Optimising a nanobody against a serine acetyltransferase

The target is a serine acetyltransferase from Bacillaceae; the chain shown may be one domain of it.

Target sequence: MENLKRDIKVNKFSDPTKACLFITYRLGNWVYYNLKIPLFRELVLFIYKILDLIFIRIINNAQIPARAKIGGGLRLPHGGNGIIIHPNAEIGENCTIFHQVTIGYKDSPTKSYGPPILKNSVYVGAGAKILGDIIIEDESIIGANAVVVKNVPLKSTAVGIPAQIIKQAKK
Starting nanobody sequence: QVQLVESGGGLVRTGGSLRLSCAASGSISSDVISKWYRQAPGLQREWIATIFDEDFIRYASSVEGRFTGSRENEETVYLYLNNLEPEDTAVYYCEVIDLAKKALYWGQGTQVTVSS

Here is the predicted structure of the unmutated complex.
Amino acid sequence: MENLKRDIKVNKFSDPTKACLFITYRLGNWVYYNLKIPLFRELVLFIYKILDLIFIRIINNAQIPARAKIGGGLRLPHGGNGIIIHPNAEIGENCTIFHQVTIGYKDSPTKSYGPPILKNSVYVGAGAKILGDIIIEDESIIGANAVVVKNVPLKSTAVGIPAQIIKQAKK
Amino acid sequence: QVQLVESGGGLVRTGGSLRLSCAASGSISSDVISKWYRQAPGLQREWIATIFDEDFIRYASSVEGRFTGSRENEETVYLYLNNLEPEDTAVYYCEVIDLAKKALYWGQGTQVTVSS
Repeated sequence: MENLKRDIKVNKFSDPTKACLFITYRLGNWVYYNLKIPLFRELVLFIYKILDLIFIRIINNAQIPARAKIGGGLRLPHGGNGIIIHPNAEIGENCTIFHQVTIGYKDSPTKSYGPPILKNSVYVGAGAKILGDIIIEDESIIGANAVVVKNVPLKSTAVGIPAQIIKQAKK
Repeated sequence: QVQLVESGGGLVRTGGSLRLSCAASGSISSDVISKWYRQAPGLQREWIATIFDEDFIRYASSVEGRFTGSRENEETVYLYLNNLEPEDTAVYYCEVIDLAKKALYWGQGTQVTVSS
């Protein structure tokens, strides 16, 4: 698969559990969207669910569902450790996602807002929370532990709780 | 405050090489991302490379394979320019994004001129 080949090019696999994570997610995602033979699809999805339990949920302590749409070239510097991605989330090509990142809905007492959409080449620092019906544009940088609840413009850097766009320092 | 100083520019013949450096003076955190840009006369500033960490550097397609970035430490990054062509003539700038201090800095630039 082209996406898996791109993932391999951008990651280090000294720990084989990261490789197992990528193989599992890419298999599940492809089967979920592309395999149309009913009984065979359900058999493979059952096998995938077992692989997901072992290699994503237990070994990597992560939730990276088959339904989530993630472009190729996904870089996970610390594997899946603590990463939680909502099934409805969309993530573009060549993104970097550090450990302990959450990409999900923002809930209020009356409504859930989401999913987030991350475009291409987004860099998400460790521990960041990207929540709500928001768009993170191409080539954006999300600082560590940022809580992002508003759109992030193209080529911008967002940091803090709640996240704000970094302004240039004046001389 | 923090000042960025680019250096290493100069005049070089086609096919030549240069090493540009960007050094920060002042208080900069350990959580930084550095970028290189260039601007030729009359043209818009062009992104060249982003140095996320020592092992992860992203390049513009126009320079990939010829230019190499590296980070010595939080305060100093380099850009190695190889196989230079006249089209590479520009002022080269570095930008440092300090994620911890929530600040963004630019240097004054260094001139690179490639003669045929």

All structures and binding effects described here are computed predictions, and none has been measured. Residues are numbered sequentially along each chain as shown.

1. Q: What is the expected affinity change for the phenylalanine 52 to leucine mutant?

A: A large decrease is predicted, so the starting design remains the working design. Residue 52 sits in CDR2, the nanobody's second binding loop, where Phe52 packs against Tyr123 and Ile141 of the target. Leu52 still reaches Tyr123 but loses Ile141. The neighbouring binder residue Asp53 gains a hydrogen bond to Tyr123, which does not make up for the loss in the prediction. A likely reason is that the smaller leucine covers less of this apolar surface.

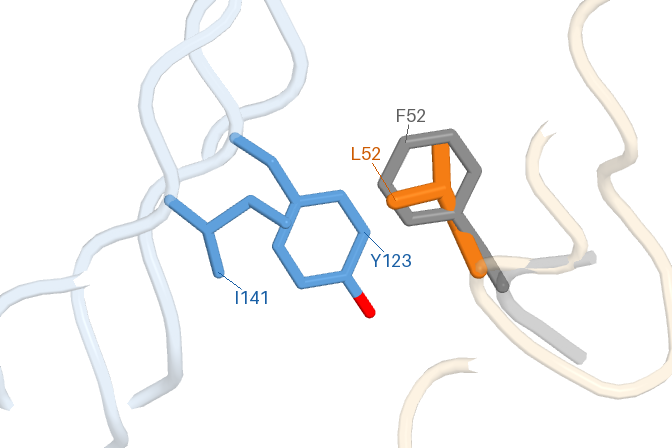
Close-up of phenylalanine 52 to leucine, with the old side chain in gray, the new one in orange, and the target's Tyr123 and Ile141 in blue. Dashes in these pictures mark polar contacts in a single prediction; the text goes by what most predictions agree on, which may be fewer bonds.

2. Q: If lysine 102 to glutamate, alanine 103 to leucine and leucine 104 to tyrosine were the only differences from the working design, would binding remain the same?

A: No, it is predicted to increase, and this mutant becomes the working design. All three residues lie in CDR3, the third binding loop. Glu102 keeps the contact Lys102 had with the target's Val159. Ala103 only grazes Ile166, whereas Leu103 packs against Ala169. Tyr104 keeps Leu104's contacts with Ile166 and Gln168 and adds Lys167; its backbone stays hydrogen-bonded to Ala169 and also bonds with Lys167. Binder residue Ile97 now touches Ile166 as well. The larger side chains at 103 and 104 probably cover more of the target, but the three substitutions come together and their shares cannot be separated.

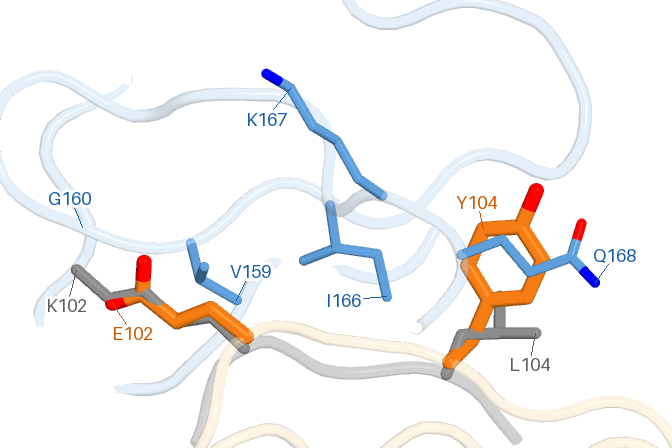
Close-up of leucine 104 to tyrosine and lysine 102 to glutamate, with target residues Val159, Gly160, Ile166, Lys167 and Gln168.

3. Q: Is binding to the target preserved, improved, or reduced following phenylalanine 52 to leucine, now made in the working design with the new CDR3?

A: Reduced, and by a large margin in the prediction; the working design stays as it is. Phe52 again packs against the target's Tyr123 and Ile141, and Leu52 again keeps only Tyr123. The same inference holds: the smaller side chain seems to leave part of the apolar patch uncovered, and the altered CDR3 does not compensate.

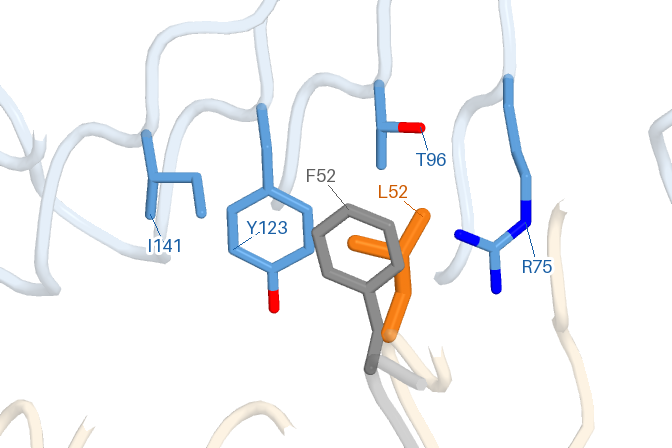
Close-up of phenylalanine 52 to leucine, with target residues Arg75, Thr96, Tyr123 and Ile141.

4. Q: Would you kindly tell me whether the mutant with phenylalanine 52 to leucine, arginine 58 to tyrosine and leucine 99 to glutamine is a gain or a loss for binding, in your view?

A: Seemingly a loss, and a large one by prediction, so the working design is unchanged. Before the substitutions, Phe52 covers Tyr123 and Ile141 of the target, Arg58 in CDR2 rests against Ser121, and Leu99 in CDR3 lightly touches Thr157 and Val159. The model does not settle on a reliable placement for the mutant, so no new contacts can be read. Polar glutamine is probably a poorer partner than leucine for Val159, though the blame cannot be divided among the three.

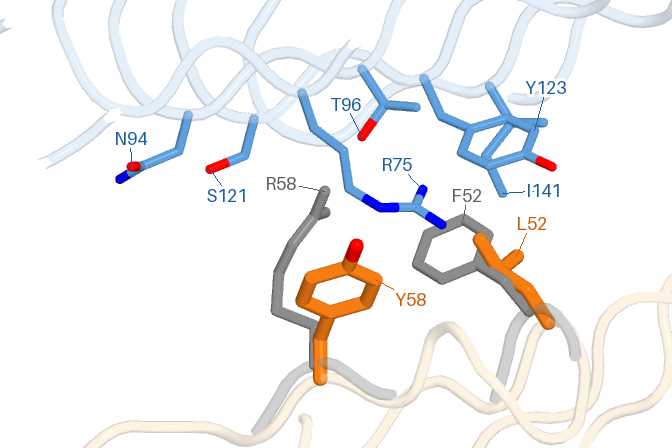
Close-up of arginine 58 to tyrosine and phenylalanine 52 to leucine, laid onto the earlier design's pose, with target residues Arg75, Asn94, Thr96, Ser121, Tyr123 and Ile141.

5. Q: What is the expected affinity change for the mutant with serine 34 to threonine, phenylalanine 52 to leucine, phenylalanine 56 to tyrosine and isoleucine 97 to leucine?

A: An increase is predicted, and this mutant becomes the working design. Here Leu52 keeps both of Phe52's target contacts, Tyr123 and Ile141. Tyr56 in CDR2 holds the same places as Phe56, against Arg75 and Tyr123, and Leu97 in CDR3 matches Ile97 against Thr157 and Ile166. Residue 34 in CDR1, the first binding loop, has no steady target contact before or after. Binder residue Asp53 gains a salt bridge with Arg75 and a hydrogen bond to Tyr123. That pairing of opposite charges may contribute to the gain, but no single substitution can be credited.

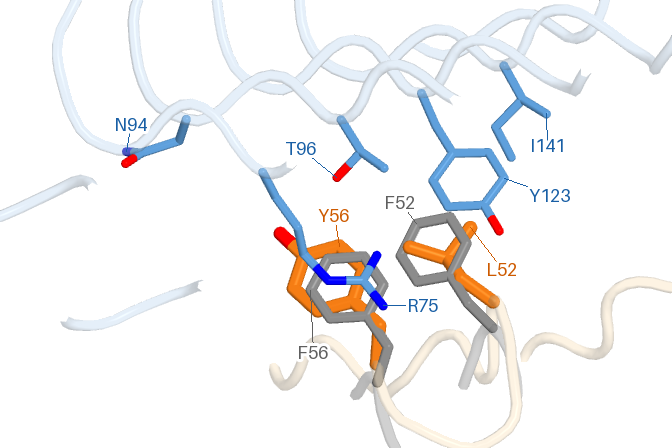
Close-up of phenylalanine 56 to tyrosine and phenylalanine 52 to leucine, with target residues Arg75, Asn94, Thr96, Tyr123 and Ile141.

6. Q: If aspartate 31 to glycine, isoleucine 33 to leucine, tyrosine 56 to glutamine and leucine 103 to lysine were the only differences from the working design, would binding remain the same?

A: No, it is predicted to decrease greatly, and the working design stands. In CDR1, Asp31 makes only slight contact with the target's Ala144, while Ile33 packs against Tyr123 and Ile141. Tyr56 covers Arg75 and Tyr123, and Leu103 lies against Ala169. The mutant has no dependable predicted pose, so its own contacts are unknown. One plausible factor is the charged lysine replacing an apolar leucine beside Ala169, but the four changes cannot be told apart.

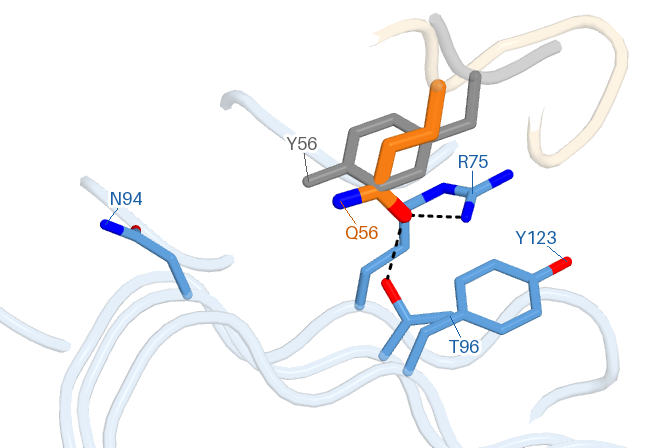
Close-up of tyrosine 56 to glutamine, with target residues Arg75, Asn94, Thr96 and Tyr123.

7. Q: Is binding to the target preserved, improved, or reduced following aspartate 55 to histidine, arginine 58 to glutamine and leucine 97 to methionine?

A: Reduced, with a large predicted drop; the working design is kept. In CDR2, Asp55 forms a salt bridge with the target's Lys12, and the Arg58 side chain hydrogen-bonds to the backbone of Ser121. In CDR3, Leu97 packs against Thr157 and Ile166. The mutant's placement is too uncertain to show what replaces these contacts. Histidine lacks aspartate's negative charge, so losing the attraction to Lys12 is a reasonable suspect, though not an isolated one.

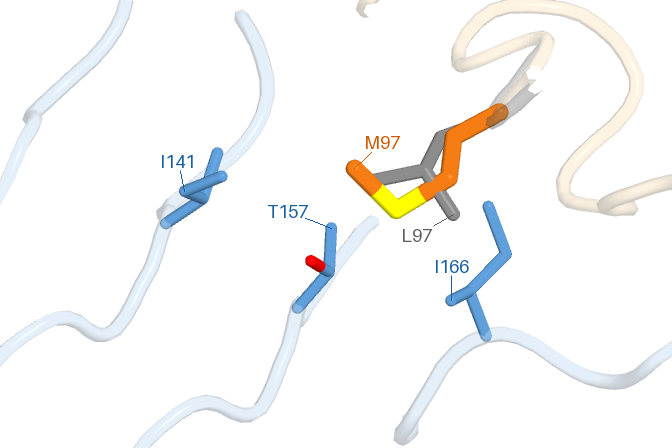
Close-up of leucine 97 to methionine, with target residues Ile141, Thr157 and Ile166.

8. Q: Would you kindly tell me whether the arginine 58 to tryptophan mutant is a gain or a loss for binding, in your view?

A: Seemingly a loss, predicted to be large, and the working design does not change. Arg58 uses its side chain to hydrogen-bond to the backbone of the target's Ser121. With Trp58 the model gives no trustworthy pose, so the fate of that bond is unclear. Tryptophan is bulky, and it may simply be too large for this edge of CDR2.

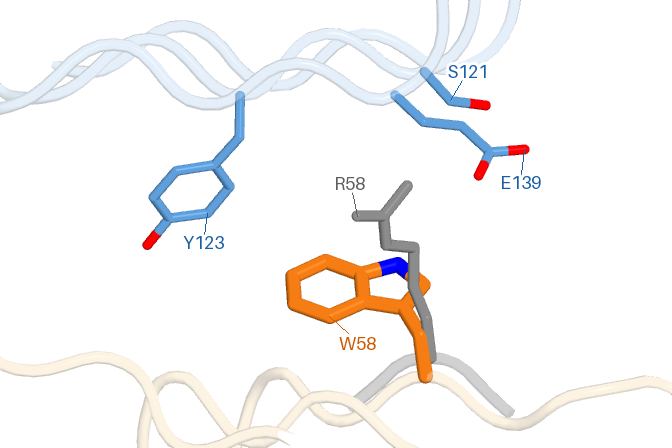
Close-up of arginine 58 to tryptophan, laid onto the earlier design's pose, with target residues Ser121, Tyr123 and Glu139.

9. Q: What is the expected affinity change for the mutant with aspartate 53 to tyrosine, tyrosine 104 to lysine and tyrosine 105 to valine?

A: A large decrease is predicted, so the working design carries on. Asp53 in CDR2 holds a salt bridge with the target's Arg75 and a hydrogen bond to Tyr123. In CDR3, Tyr104 packs against Ile166, Lys167 and Gln168, with backbone hydrogen bonds to Lys167 and Ala169, and Tyr105 packs against Ala169. No clear pose emerges for the mutant. Lys104 would bring a positive charge close to the target's own Lys167, which probably hurts, but the other two substitutions may matter as much.

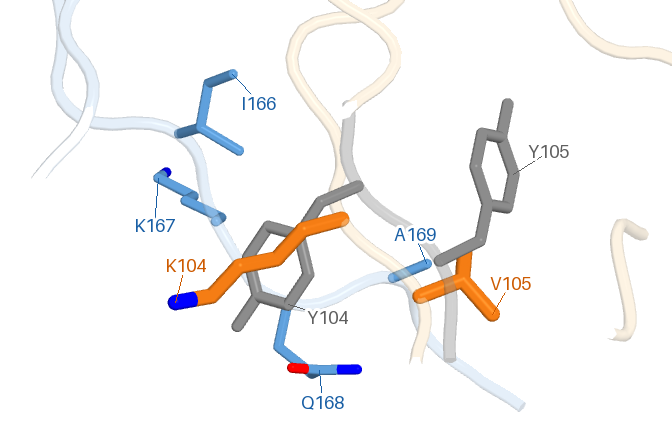
Close-up of tyrosine 104 to lysine and tyrosine 105 to valine, with target residues Ile166, Lys167, Gln168 and Ala169.

10. Q: If leucine 103 to alanine were the only difference from the working design, would binding remain the same?

A: No, it is predicted to decrease greatly, and the working design is retained. Leu103 in CDR3 packs against the target's Ala169; Ala103 has no steady contact. The effect spreads: Tyr104 loses its backbone hydrogen bonds with Lys167 and Ala169, and Tyr105 loses Ala169. New contacts, including a hydrogen bond from binder Glu95 to Gln168, do not offset this in the prediction. The larger apolar leucine seems to help hold this end of CDR3 against the target.

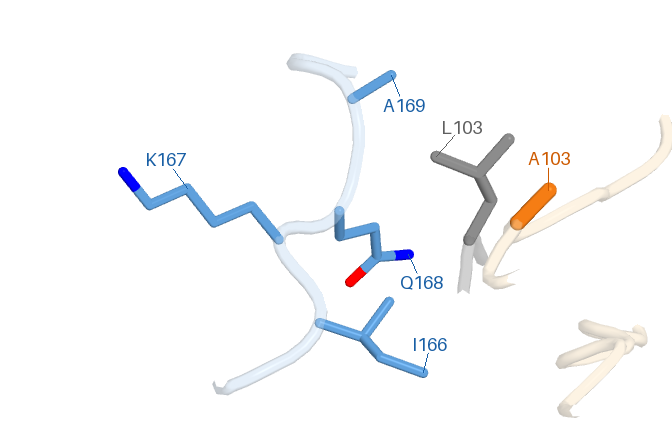
Close-up of leucine 103 to alanine, with target residues Ile166, Lys167, Gln168 and Ala169.

11. Q: Is binding to the target preserved, improved, or reduced following arginine 58 to proline?

A: Improved, according to the prediction, and this mutant becomes the working design. The Arg58 side chain's hydrogen bond to the backbone of Ser121 disappears, and Pro58 itself has no steady contact with the target. The one listed gain is nearby in CDR2, where Asp53 now also packs against Tyr123. These contacts do not really explain the improvement.

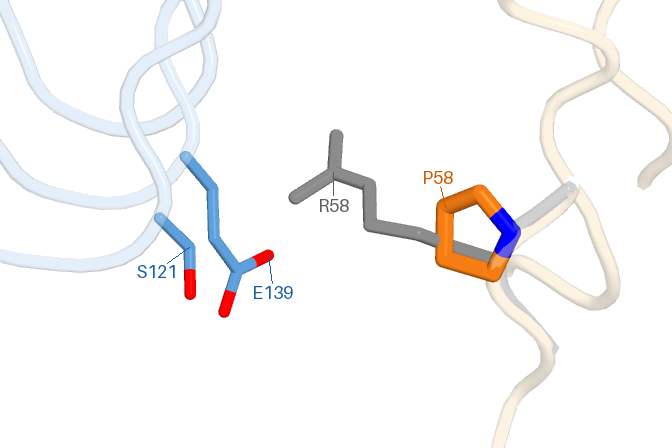
Close-up of arginine 58 to proline, with target residues Ser121 and Glu139.

12. Q: Would you kindly tell me whether the aspartate 53 to arginine mutant is a gain or a loss for binding, in your view?

A: Seemingly a loss, and a large one as modelled; the working design stays put. Asp53 pairs with the target's Arg75 through a salt bridge and both hydrogen-bonds to and packs against Tyr123. Arg53 has no steady target contact. Elsewhere, Leu52 loses Ile141 and Asp55 loses its salt bridge with Lys12, while the backbone of Glu102 gains a hydrogen bond with Lys167. The likely cause is charge: an attraction to Arg75 becomes a repulsion.

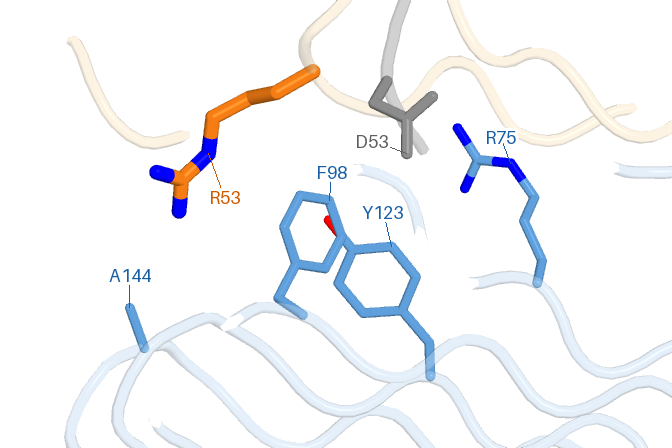
Close-up of aspartate 53 to arginine, with target residues Arg75, Phe98, Tyr123 and Ala144.

13. Q: What is the expected affinity change for the tyrosine 104 to phenylalanine mutant?

A: None to speak of is predicted, and the working design keeps Tyr104. Phe104 packs against the same target residues, Ile166, Lys167 and Gln168, and its backbone keeps the hydrogen bonds with Lys167 and Ala169. The only listed loss is Asp53's packing against Tyr123. It appears that the aromatic ring matters here and the tyrosine hydroxyl adds little.

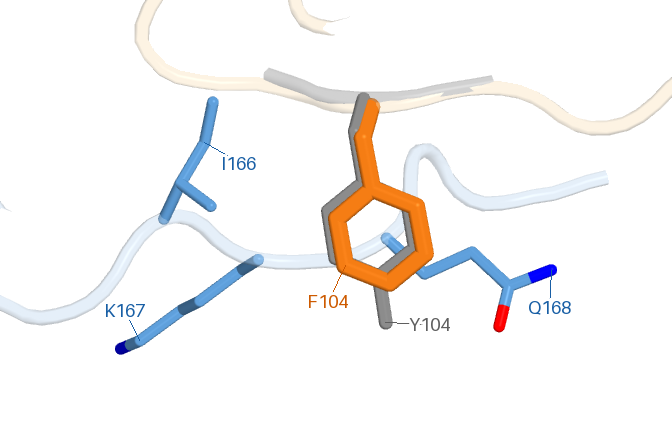
Close-up of tyrosine 104 to phenylalanine, with target residues Ile166, Lys167 and Gln168.

14. Q: If aspartate 55 to tyrosine, tyrosine 56 to arginine and tyrosine 104 to tryptophan were the only differences from the working design, would binding remain the same?

A: No, it is predicted to decrease greatly, and the working design is unchanged. Asp55 has its salt bridge with the target's Lys12, Tyr56 packs against Arg75 and Tyr123, and Tyr104 anchors CDR3 along Ile166, Lys167 and Gln168. The mutant's pose cannot be relied on, so its contacts stay unknown. Arg56 would set a positive charge near Arg75, a probable handicap, yet the three changes remain entangled.

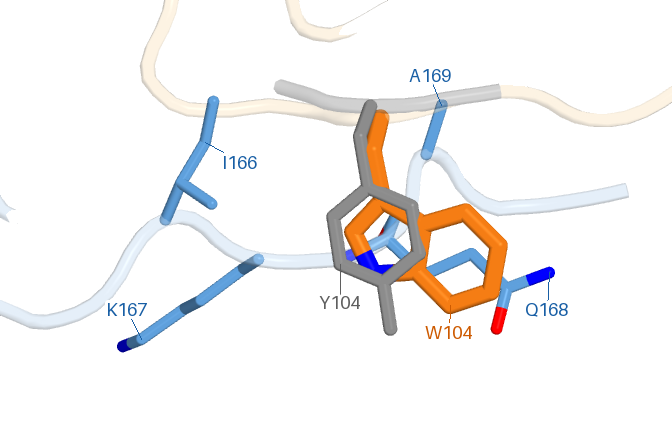
Close-up of tyrosine 104 to tryptophan, laid onto the earlier design's pose, with target residues Ile166, Lys167, Gln168 and Ala169.

15. Q: Is binding to the target preserved, improved, or reduced following tyrosine 56 to leucine?

A: Reduced, and the predicted drop is large, so the working design is kept. Leu56 still packs against the target's Arg75 and Tyr123, as Tyr56 does. The listed losses are elsewhere: Asp53 no longer packs against Tyr123, and Leu97 no longer touches Ile166. Leucine has no aromatic ring, which may make it a weaker partner for Arg75 and Tyr123 even where contact persists.

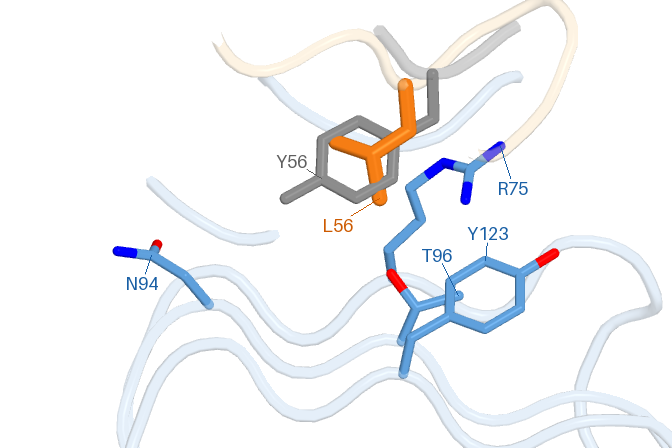
Close-up of tyrosine 56 to leucine, with target residues Arg75, Asn94, Thr96 and Tyr123.

Q: Which design is the best overall?

A: It is the mutant that gains Pro58, predicted to bind far better than the starting design. It carries Thr34, Leu52, Tyr56, Pro58, Leu97, Glu102, Leu103 and Tyr104.

Final nanobody sequence: QVQLVESGGGLVRTGGSLRLSCAASGSISSDVITKWYRQAPGLQREWIATILDEDYIPYASSVEGRFTGSRENEETVYLYLNNLEPEDTAVYYCEVLDLAKELYYWGQGTQVTVSS

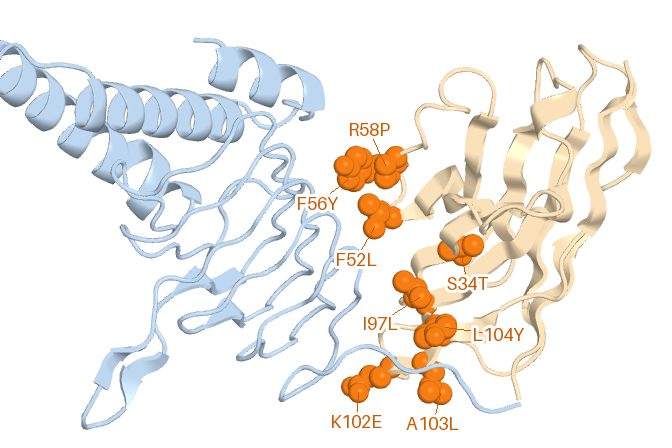
The whole final complex, with the target in pale blue, the binder in pale orange, and the side chains that differ from the start as orange spheres.

Q: What does this target want from a binder?

A: The predictions favor two cooperating loops. In CDR2, position 52 needs an apolar side chain over Tyr123 and Ile141. Leucine fails there alone but is tolerated alongside the changes at 34, 56 and 97, so context decides. Position 53 wants aspartate facing Arg75, and arginine is to be avoided. Aspartate 55 pairs with Lys12 and looks worth keeping, though it is replaced only in combinations. Position 56 favors an aromatic ring, phenylalanine or tyrosine, over leucine. At 58, proline is favored and tryptophan is not, for reasons the contacts leave open.

In CDR3, position 97 suits isoleucine or leucine against Thr157 and Ile166. Leucine 103 is clearly preferred to alanine. Position 104 accepts tyrosine or phenylalanine along Ile166, Lys167 and Gln168; lysine and tryptophan appear only in combinations that lose. Leucine 99 and tyrosine 105, against Val159 and Ala169, are also best left alone, with the same doubt. Above all, avoid placing positive charge near Arg75 or Lys167, and avoid trimming the apolar and aromatic side chains that cover the target.